# Designing a minibinder for endoribonuclease YbeY

The target is endoribonuclease YbeY from a Dehalococcoidia bacterium.

Target sequence: MPGYTVGIRFETEPGLLDADGLASLVETVLEAEEAPDGSVVGILFTDDEGIRAYNQQYRGIDAATDVLSFEMGNDEAFAGDDANELGDIVVSLESALRQAQAHSWTLQQEVAHLVVHATLHLCGHDHEESPEAEGAMRAREERYLGPLANVHS

Starting binder sequence: SPEEDKYKFKNKKDMLIELNFLMMELRAGKFNEESMVRLRAATRAMIKLPEDEETRRIAKEKLVEARRLSATGDSKKIKKVIAELRKLLR

Predicted complex (target, then binder):
């Protein structure tokens, strides 16, 4: 494996999540997307209140969301020699649980979908600019998630 | 210090992960006194790594610097300390 570092922490109860499995999945995505060697990704699991705080502080949006990604390359503290930093992911397990119930999925399956999506975003894939971008993103998600990638929106 | 000794790091990877989450805390406005203890603990662990003399010198400088910074008042300076420490670990 390339020298990727994926760290996971919880600010809320983890439930039945397989954190090692999620870290391995993100590493698989990073490898397949040819992320720079030595890339570091932190994944923080929190609740709706917690992710609202991150959303407000980072994007200026006072609202909960299911997942946020923070590109490290846009931070002046990391400019230049830190160009191979990807960034971090924050997930609301509260939102993920509601979405999993709506999808008739396990929490693990829903969270896997969210972290793959966020990782692809960190790797430079945008999905909201056009129907073509949405399709390309969905195709990449299908590669990593199989049948689960077809459950969206 | 005893408060720093409760944080243990197995290798460079553990230290990188810690620094990463400390940066996240800064971005979220959640960096507090315990976060500063964690930063100092990770930096002390870096000094003990079998690294070259230059890396050890820089880590010692950053530890001294971190000890003088306010967890809530110096976030820009703390950010730079973390970025420099992460660079040493890669």
């Amino acid at each position: 494996m390339p020298g990727y570092t994926v760290g996971i922490r919880f600010e809320t109860e983890p439930g039945l999540l397989d954190a090692d499995g999620l870290a391995s999945l993100v590493e698989t995505v990073l490898e397949a997307e040819e992320a720079p060697d030595g890339s570091v990704v932190g994944i923080l699991f929190t609740d709706d209140e917690g992710i609202r705080a991150y959303n407000q502080q980072y994007r200026g949006i006072d609202a909960a969301t299911d997942v946020l990604s923070f590109e490290m390359g846009n931070d002046e503290a990391f400019a230049g020699d830190d160009a191979n930093e990807l960034g971090d992911i924050v997930v609301s397990l509260e939102s993920a649980l509601r979405q999993a119930q709506a999808h008739s999925w396990t929490l693990q399956q829903e969270v896997a979908h969210l972290v793959v999506h966020a990782t692809l975003h960190l790797c430079g894939h945008d999905h909201e600019e056009s129907p073509e971008a949405e399709g390309a993103m969905r195709a990449r998600e299908e590669r990593y998630l199989g049948p689960l990638a077809n459950v969206h929106s | 210090s005893p408060e720093e000794d409760k944080y243990k790091f197995k290798n460079k990877k553990d230290m990188l992960i810690e620094l990463n989450f400390l940066m996240m805390e800064l971005r979220a406005g959640k960096f507090n006194e315990e976060s500063m203890v964690r930063l100092r603990a990770a930096t002390r662990a870096m000094i003990k790594l079998p690294e070259d003399e230059e890396t050890r010198r820089i880590a010692k400088e950053k530890l001294v610097e971190a000890r003088r910074l306010s967890a809530t008042g110096d976030s820009k300076k703390i950010k730079k300390v973390i970025a420099e420490l992460r660079k040493l670990l890669r």

All structures and binding changes described here are a computational model's predictions, not experimental observations.

## The central helix

Q: What does the binder mutation A28E do?

A: Predicted affinity is much lower. Ala28, on the binder's second helix, rests against target Tyr54, whereas the glutamate variant cannot be placed reliably on the target. A longer, charged side chain may fit poorly beside that ring.

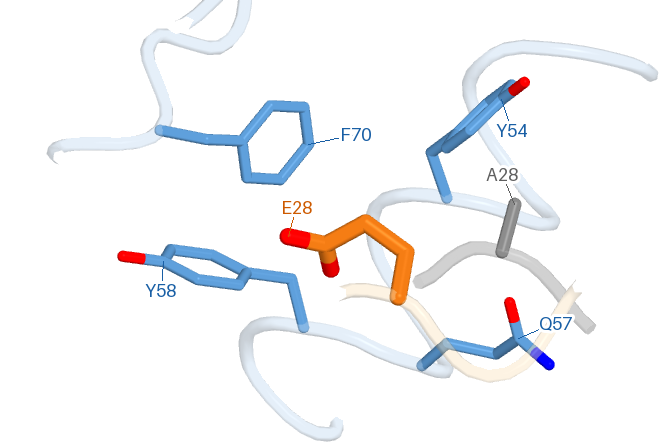
A28E near target Tyr54, Gln57, Tyr58 and Phe70, with the old side chain gray, the new one orange and target residues blue. Throughout, dashed lines are the polar contacts of just the one model drawn; some don't hold up in repeat predictions, and the text doesn't count them.

Q: How does F21H fare?

A: Computed binding goes down sharply. Binder Phe21 lies across two target strands, covering Gly7, Ile8 and Arg9 on one and Gly42, Ile43 and Leu44 on the other. The glycines probably leave room for a flat, hydrophobic ring. Histidine is smaller and more polar, and yields no dependable model of the complex.

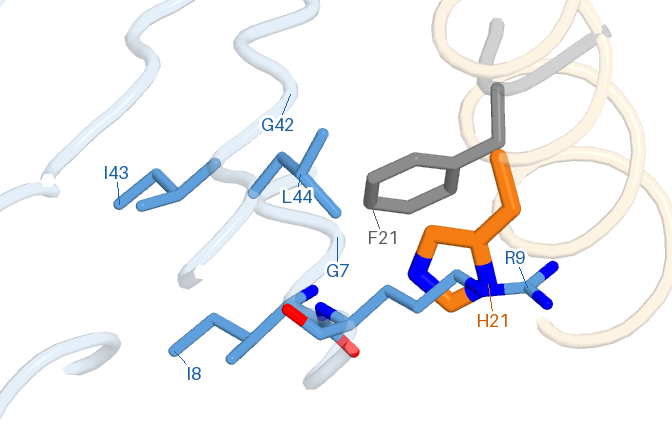
F21H with target Gly7, Ile8, Arg9, Gly42, Ile43 and Leu44.

Q: What about I17T, one helical turn earlier?

A: The predicted effect is negative. Binder Ile17 sits on target Thr5 and Gly7, and with threonine the binder's placement becomes uncertain. The loss of nonpolar surface is a plausible cause.

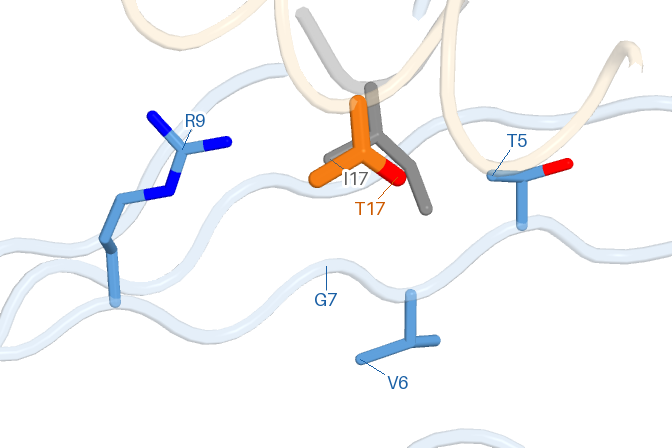
I17T beside target Thr5, Val6, Gly7 and Arg9.

Q: What happens when R27E reverses a charge?

A: Predicted affinity is much higher, and this variant becomes the reference, the design on which further mutations are made. Binder Arg27 touches target Met72 and forms salt bridges with Asp75 and Asp88. Glu27 instead lies against target Gln57 and Tyr58, hydrogen bonding to the tyrosine.

Elsewhere, binder Lys13 and Ile17 pick up target Val40, and binder Leu16 meets target Glu85. Binder Glu18 loses its salt bridge to target Arg9, and binder Asn20 its hydrogen bond to target Asp88. The new arrangement apparently outweighs both these losses and the negative charge of target Asp75 close to Glu27.

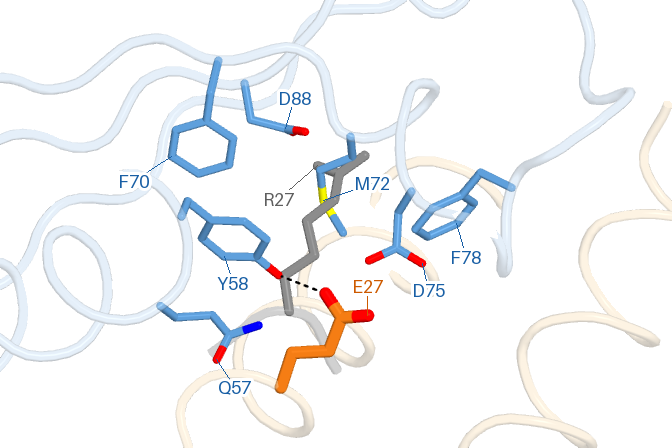
R27E among target Gln57, Tyr58, Met72, Asp75 and Asp88.

## The ends of the central helix and the C-terminal flank

Q: With Glu27 in place, what does G29D do?

A: This variant is less likely to bind, by the model. Neither residue makes lasting contact with the target from this loop, but binder Phe21 loses target Gly7 and Ile8, and binder Met24 loses target Tyr58. Glycine may allow a turn that helps seat the helix.

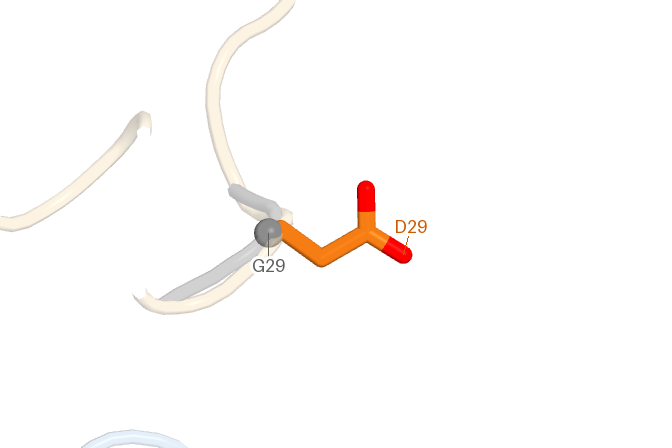
G29D, with no target residue near enough to draw.

Q: How does R86P, in the binder's fifth helix, turn out?

A: The predicted effect is strongly negative. Binder Arg86 leans on target Phe78 and pairs with Asp81 and Glu85, and proline keeps none of this. It removes a positive charge from an acidic patch and may also distort the helix, since it lacks a backbone amide hydrogen.

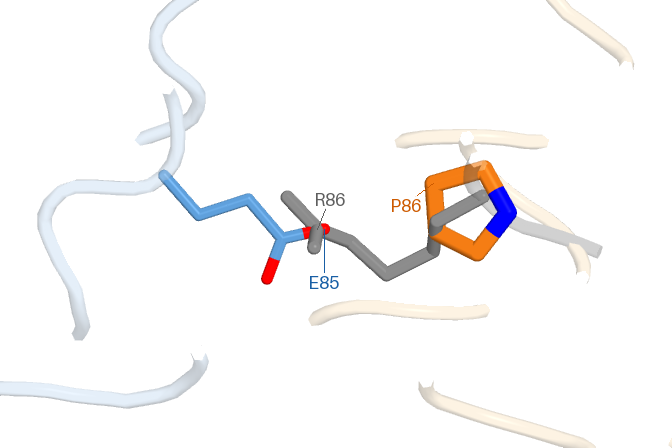
R86P near target Glu85, with the old binder overlaid on the new pose.

Q: What comes of A28V?

A: Computed binding drops steeply. Valine keeps alanine's contacts with target Ala53 and Tyr54 and adds Gln57. However, binder Phe21 loses target Gly7 and Ile8, and binder Met24 loses target Tyr58. Together with A28E, this suggests that position 28 must stay small for the helix to lie close.

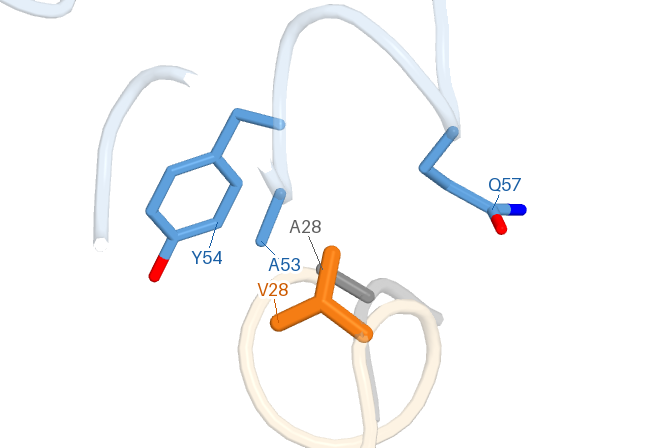
A28V beside target Ala53, Tyr54 and Gln57.

Q: What does D14E change?

A: Computed binding goes up, and the reference now carries both D14E and R27E. Binder Asp14 has no stable target partner, while the longer Glu14 just grazes target Thr5. So faint a contact hardly explains the gain, though glutamate's greater preference for helices may contribute.

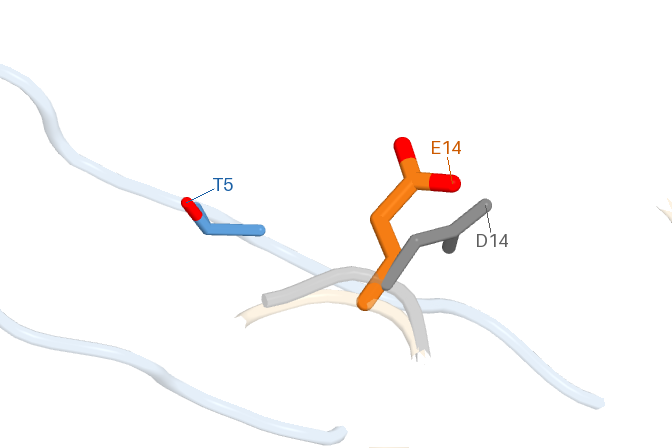
D14E near target Thr5.

## Beside the target's acidic residues

Q: What does E27R do now that Glu14 is present?

A: Predicted affinity is far lower. Arginine regains the salt bridges to target Asp75 and Asp88 and touches Tyr58 and Met72, but the hydrogen bond to Tyr58 is gone. The binder shifts, so its Lys13 leaves target Gly38 and Val40, and its Leu16 leaves target Glu85. Attractive local charge pairs seem to come at the expense of the overall fit.

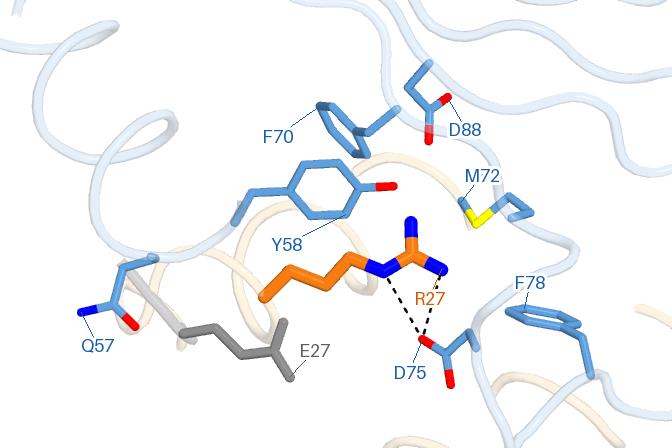
E27R among target Gln57, Tyr58, Met72, Asp75 and Asp88.

Q: What follows from N20A?

A: By the model, the variant is much less likely to bind. Binder Asn20 hydrogen bonds to target Glu85, whereas alanine only brushes target Val40, Gly42 and Asp88. The binder shifts and loses the same Lys13 and Leu16 contacts as in E27R, suggesting that the amide helps hold it in position.

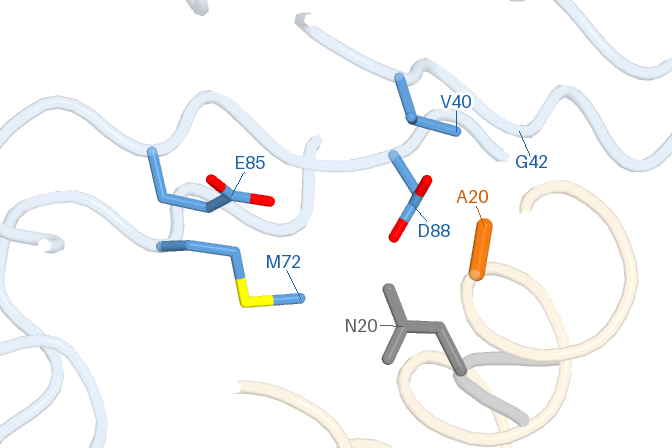
N20A with target Val40, Gly42, Glu85 and Asp88.

Q: And N20Y, at the same position?

A: The predicted effect is strongly negative. The asparagine that bonds to target Glu85 is gone, and the model settles on no trustworthy arrangement. With alanine and tyrosine both disfavored, the site appears to suit a compact polar side chain.

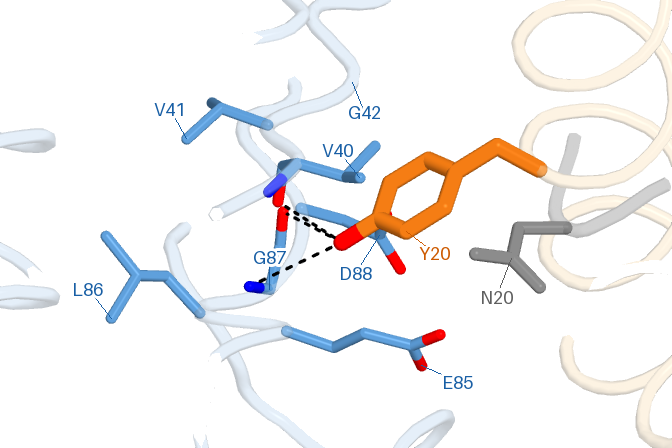
N20Y near target Val40, Gly42, Glu85 and Asp88.

Q: How does E27Q, similar in shape but neutral, compare?

A: Predicted affinity is lower. Glutamine stays against target Gln57 but gives up Tyr58 and hydrogen bonds to Asp75 instead. Binder Glu25 also loses its salt bridge to target Arg9. Unlike a carboxylate, an amide can donate a hydrogen bond, which may draw it toward a less useful partner.

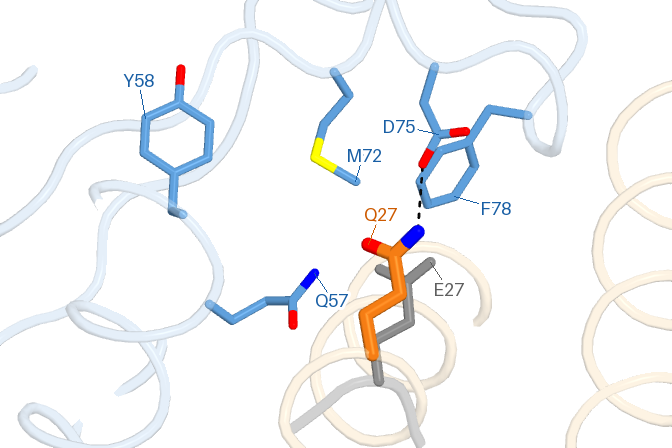
E27Q with target Gln57, Tyr58 and Asp75.

## The binder's periphery

Q: What is the effect of D52S?

A: Computed binding is essentially unchanged, and the reference keeps Asp52. Neither residue engages the target steadily from this binder loop, which fits the neutral result.

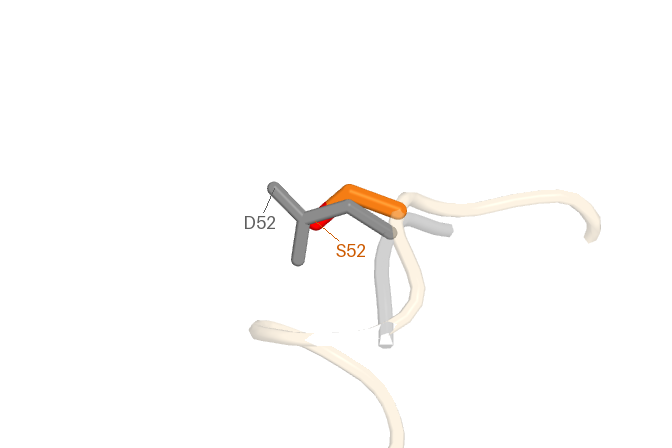
D52S, with no target residue within drawing range.

Q: What about L89G, near the binder's C-terminus?

A: Predicted affinity stays about level, and the mutation is not carried forward. Neither leucine nor glycine has a persistent target contact here. Binder Phe21 loses touch with target Gly7, apparently at little cost.

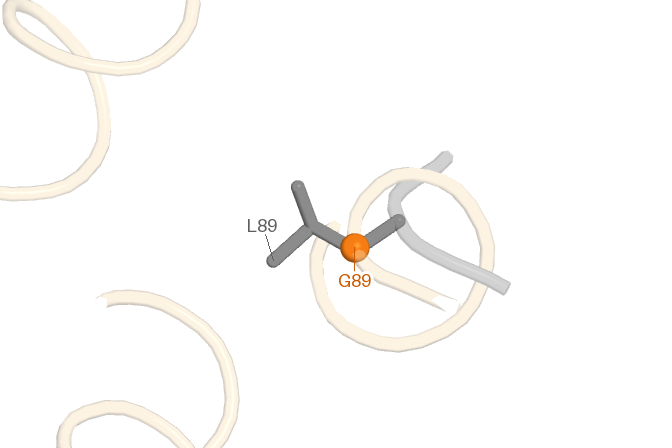
L89G, with no target residue close enough to show.

## Along the edge of the central helix

Q: How does E27M perform?

A: Computed binding goes down a long way. Methionine still touches target Tyr58, but loses the hydrogen bond to it and the contact with Gln57. The binder moves, and its Lys13 and Leu16 lose contacts as in E27R. Nonpolar contact with the tyrosine seems a poor substitute for glutamate.

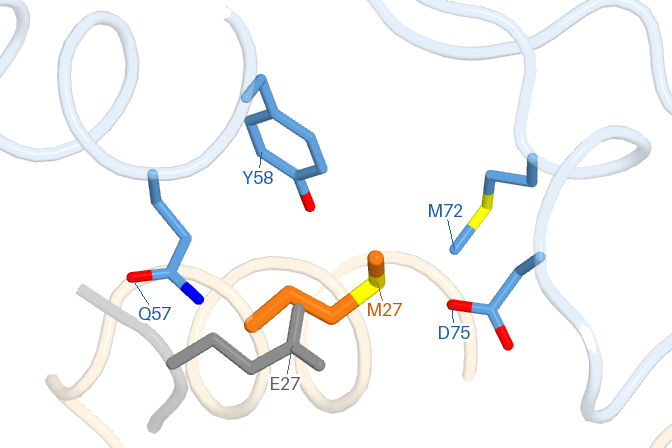
E27M beside target Gln57, Tyr58, Met72 and Asp75.

Q: What does a positive charge do in L16K?

A: The variant is less likely to bind, by the model. Like leucine, lysine lies against target Glu85, but it forms no salt bridge. Meanwhile binder Phe21 loses target Ile8, and target Arg9 trades binder Glu25 for Glu18. Placing opposite charges near each other does not ensure that they pair.

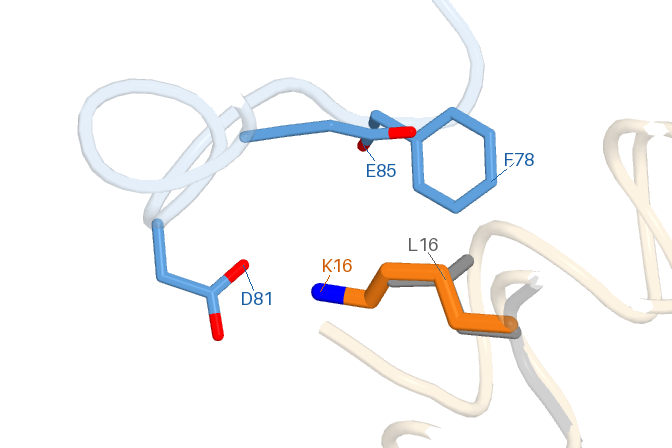
L16K near target Phe78, Asp81 and Glu85.

Q: What happens with E27H?

A: Predicted affinity is much lower. Histidine hydrogen bonds to target Tyr58 and Asp75, makes a backbone hydrogen bond with Gln57 and touches Met72. Yet the binder shifts, again shedding contacts at Lys13 and Leu16. A bond to target Tyr58 is thus not sufficient, and glutamate's charge and shape probably matter together.

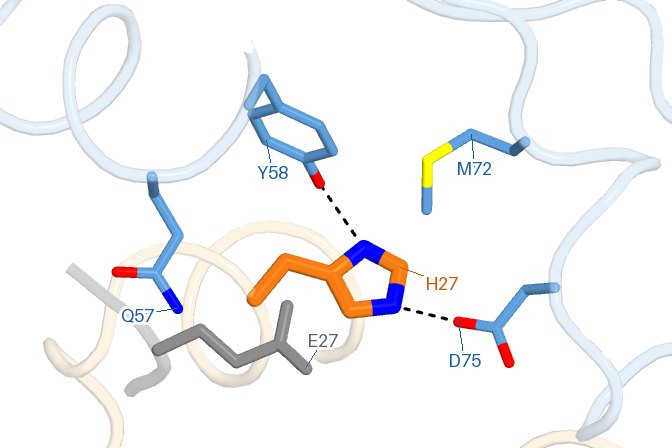
E27H with target Gln57, Tyr58, Met72 and Asp75.

## The whole interface

The best design combines D14E and R27E. Its predicted affinity is much higher than that of the starting binder, and its interface is modelled with confidence.

Final binder sequence: SPEEDKYKFKNKKEMLIELNFLMMELEAGKFNEESMVRLRAATRAMIKLPEDEETRRIAKEKLVEARRLSATGDSKKIKKVIAELRKLLR

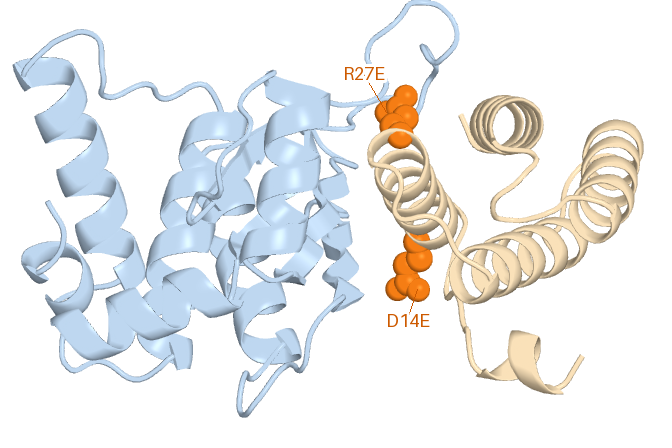
The final complex, with the target pale blue, the binder pale orange and the side chains changed by D14E and R27E as orange spheres.

The predictions favor a helix with a hydrophobic center: Ile17 and an aromatic Phe21 over the target's strands, and Met24 against target Tyr54, Tyr58, Phe70 and Met72, although position 24 is not varied here. Position 28 does best as a small alanine, followed by glycine at 29.

Around that center, they favor glutamate at binder position 27 facing target Gln57 and Tyr58, asparagine at 20 bonding to target Glu85, leucine over lysine at 16, and glutamate over aspartate at 14. Binder Arg86 adds a salt bridge to target Glu85 from the flank, while positions 52 and 89 tolerate the mutations tried.

The model disfavors polar replacements at binder positions 17 and 21, extra bulk at 28 and proline at 86. It also argues against giving up Glu27 to reach target Asp75 or Asp88, since every variant that makes those bonds from position 27 has lower predicted affinity.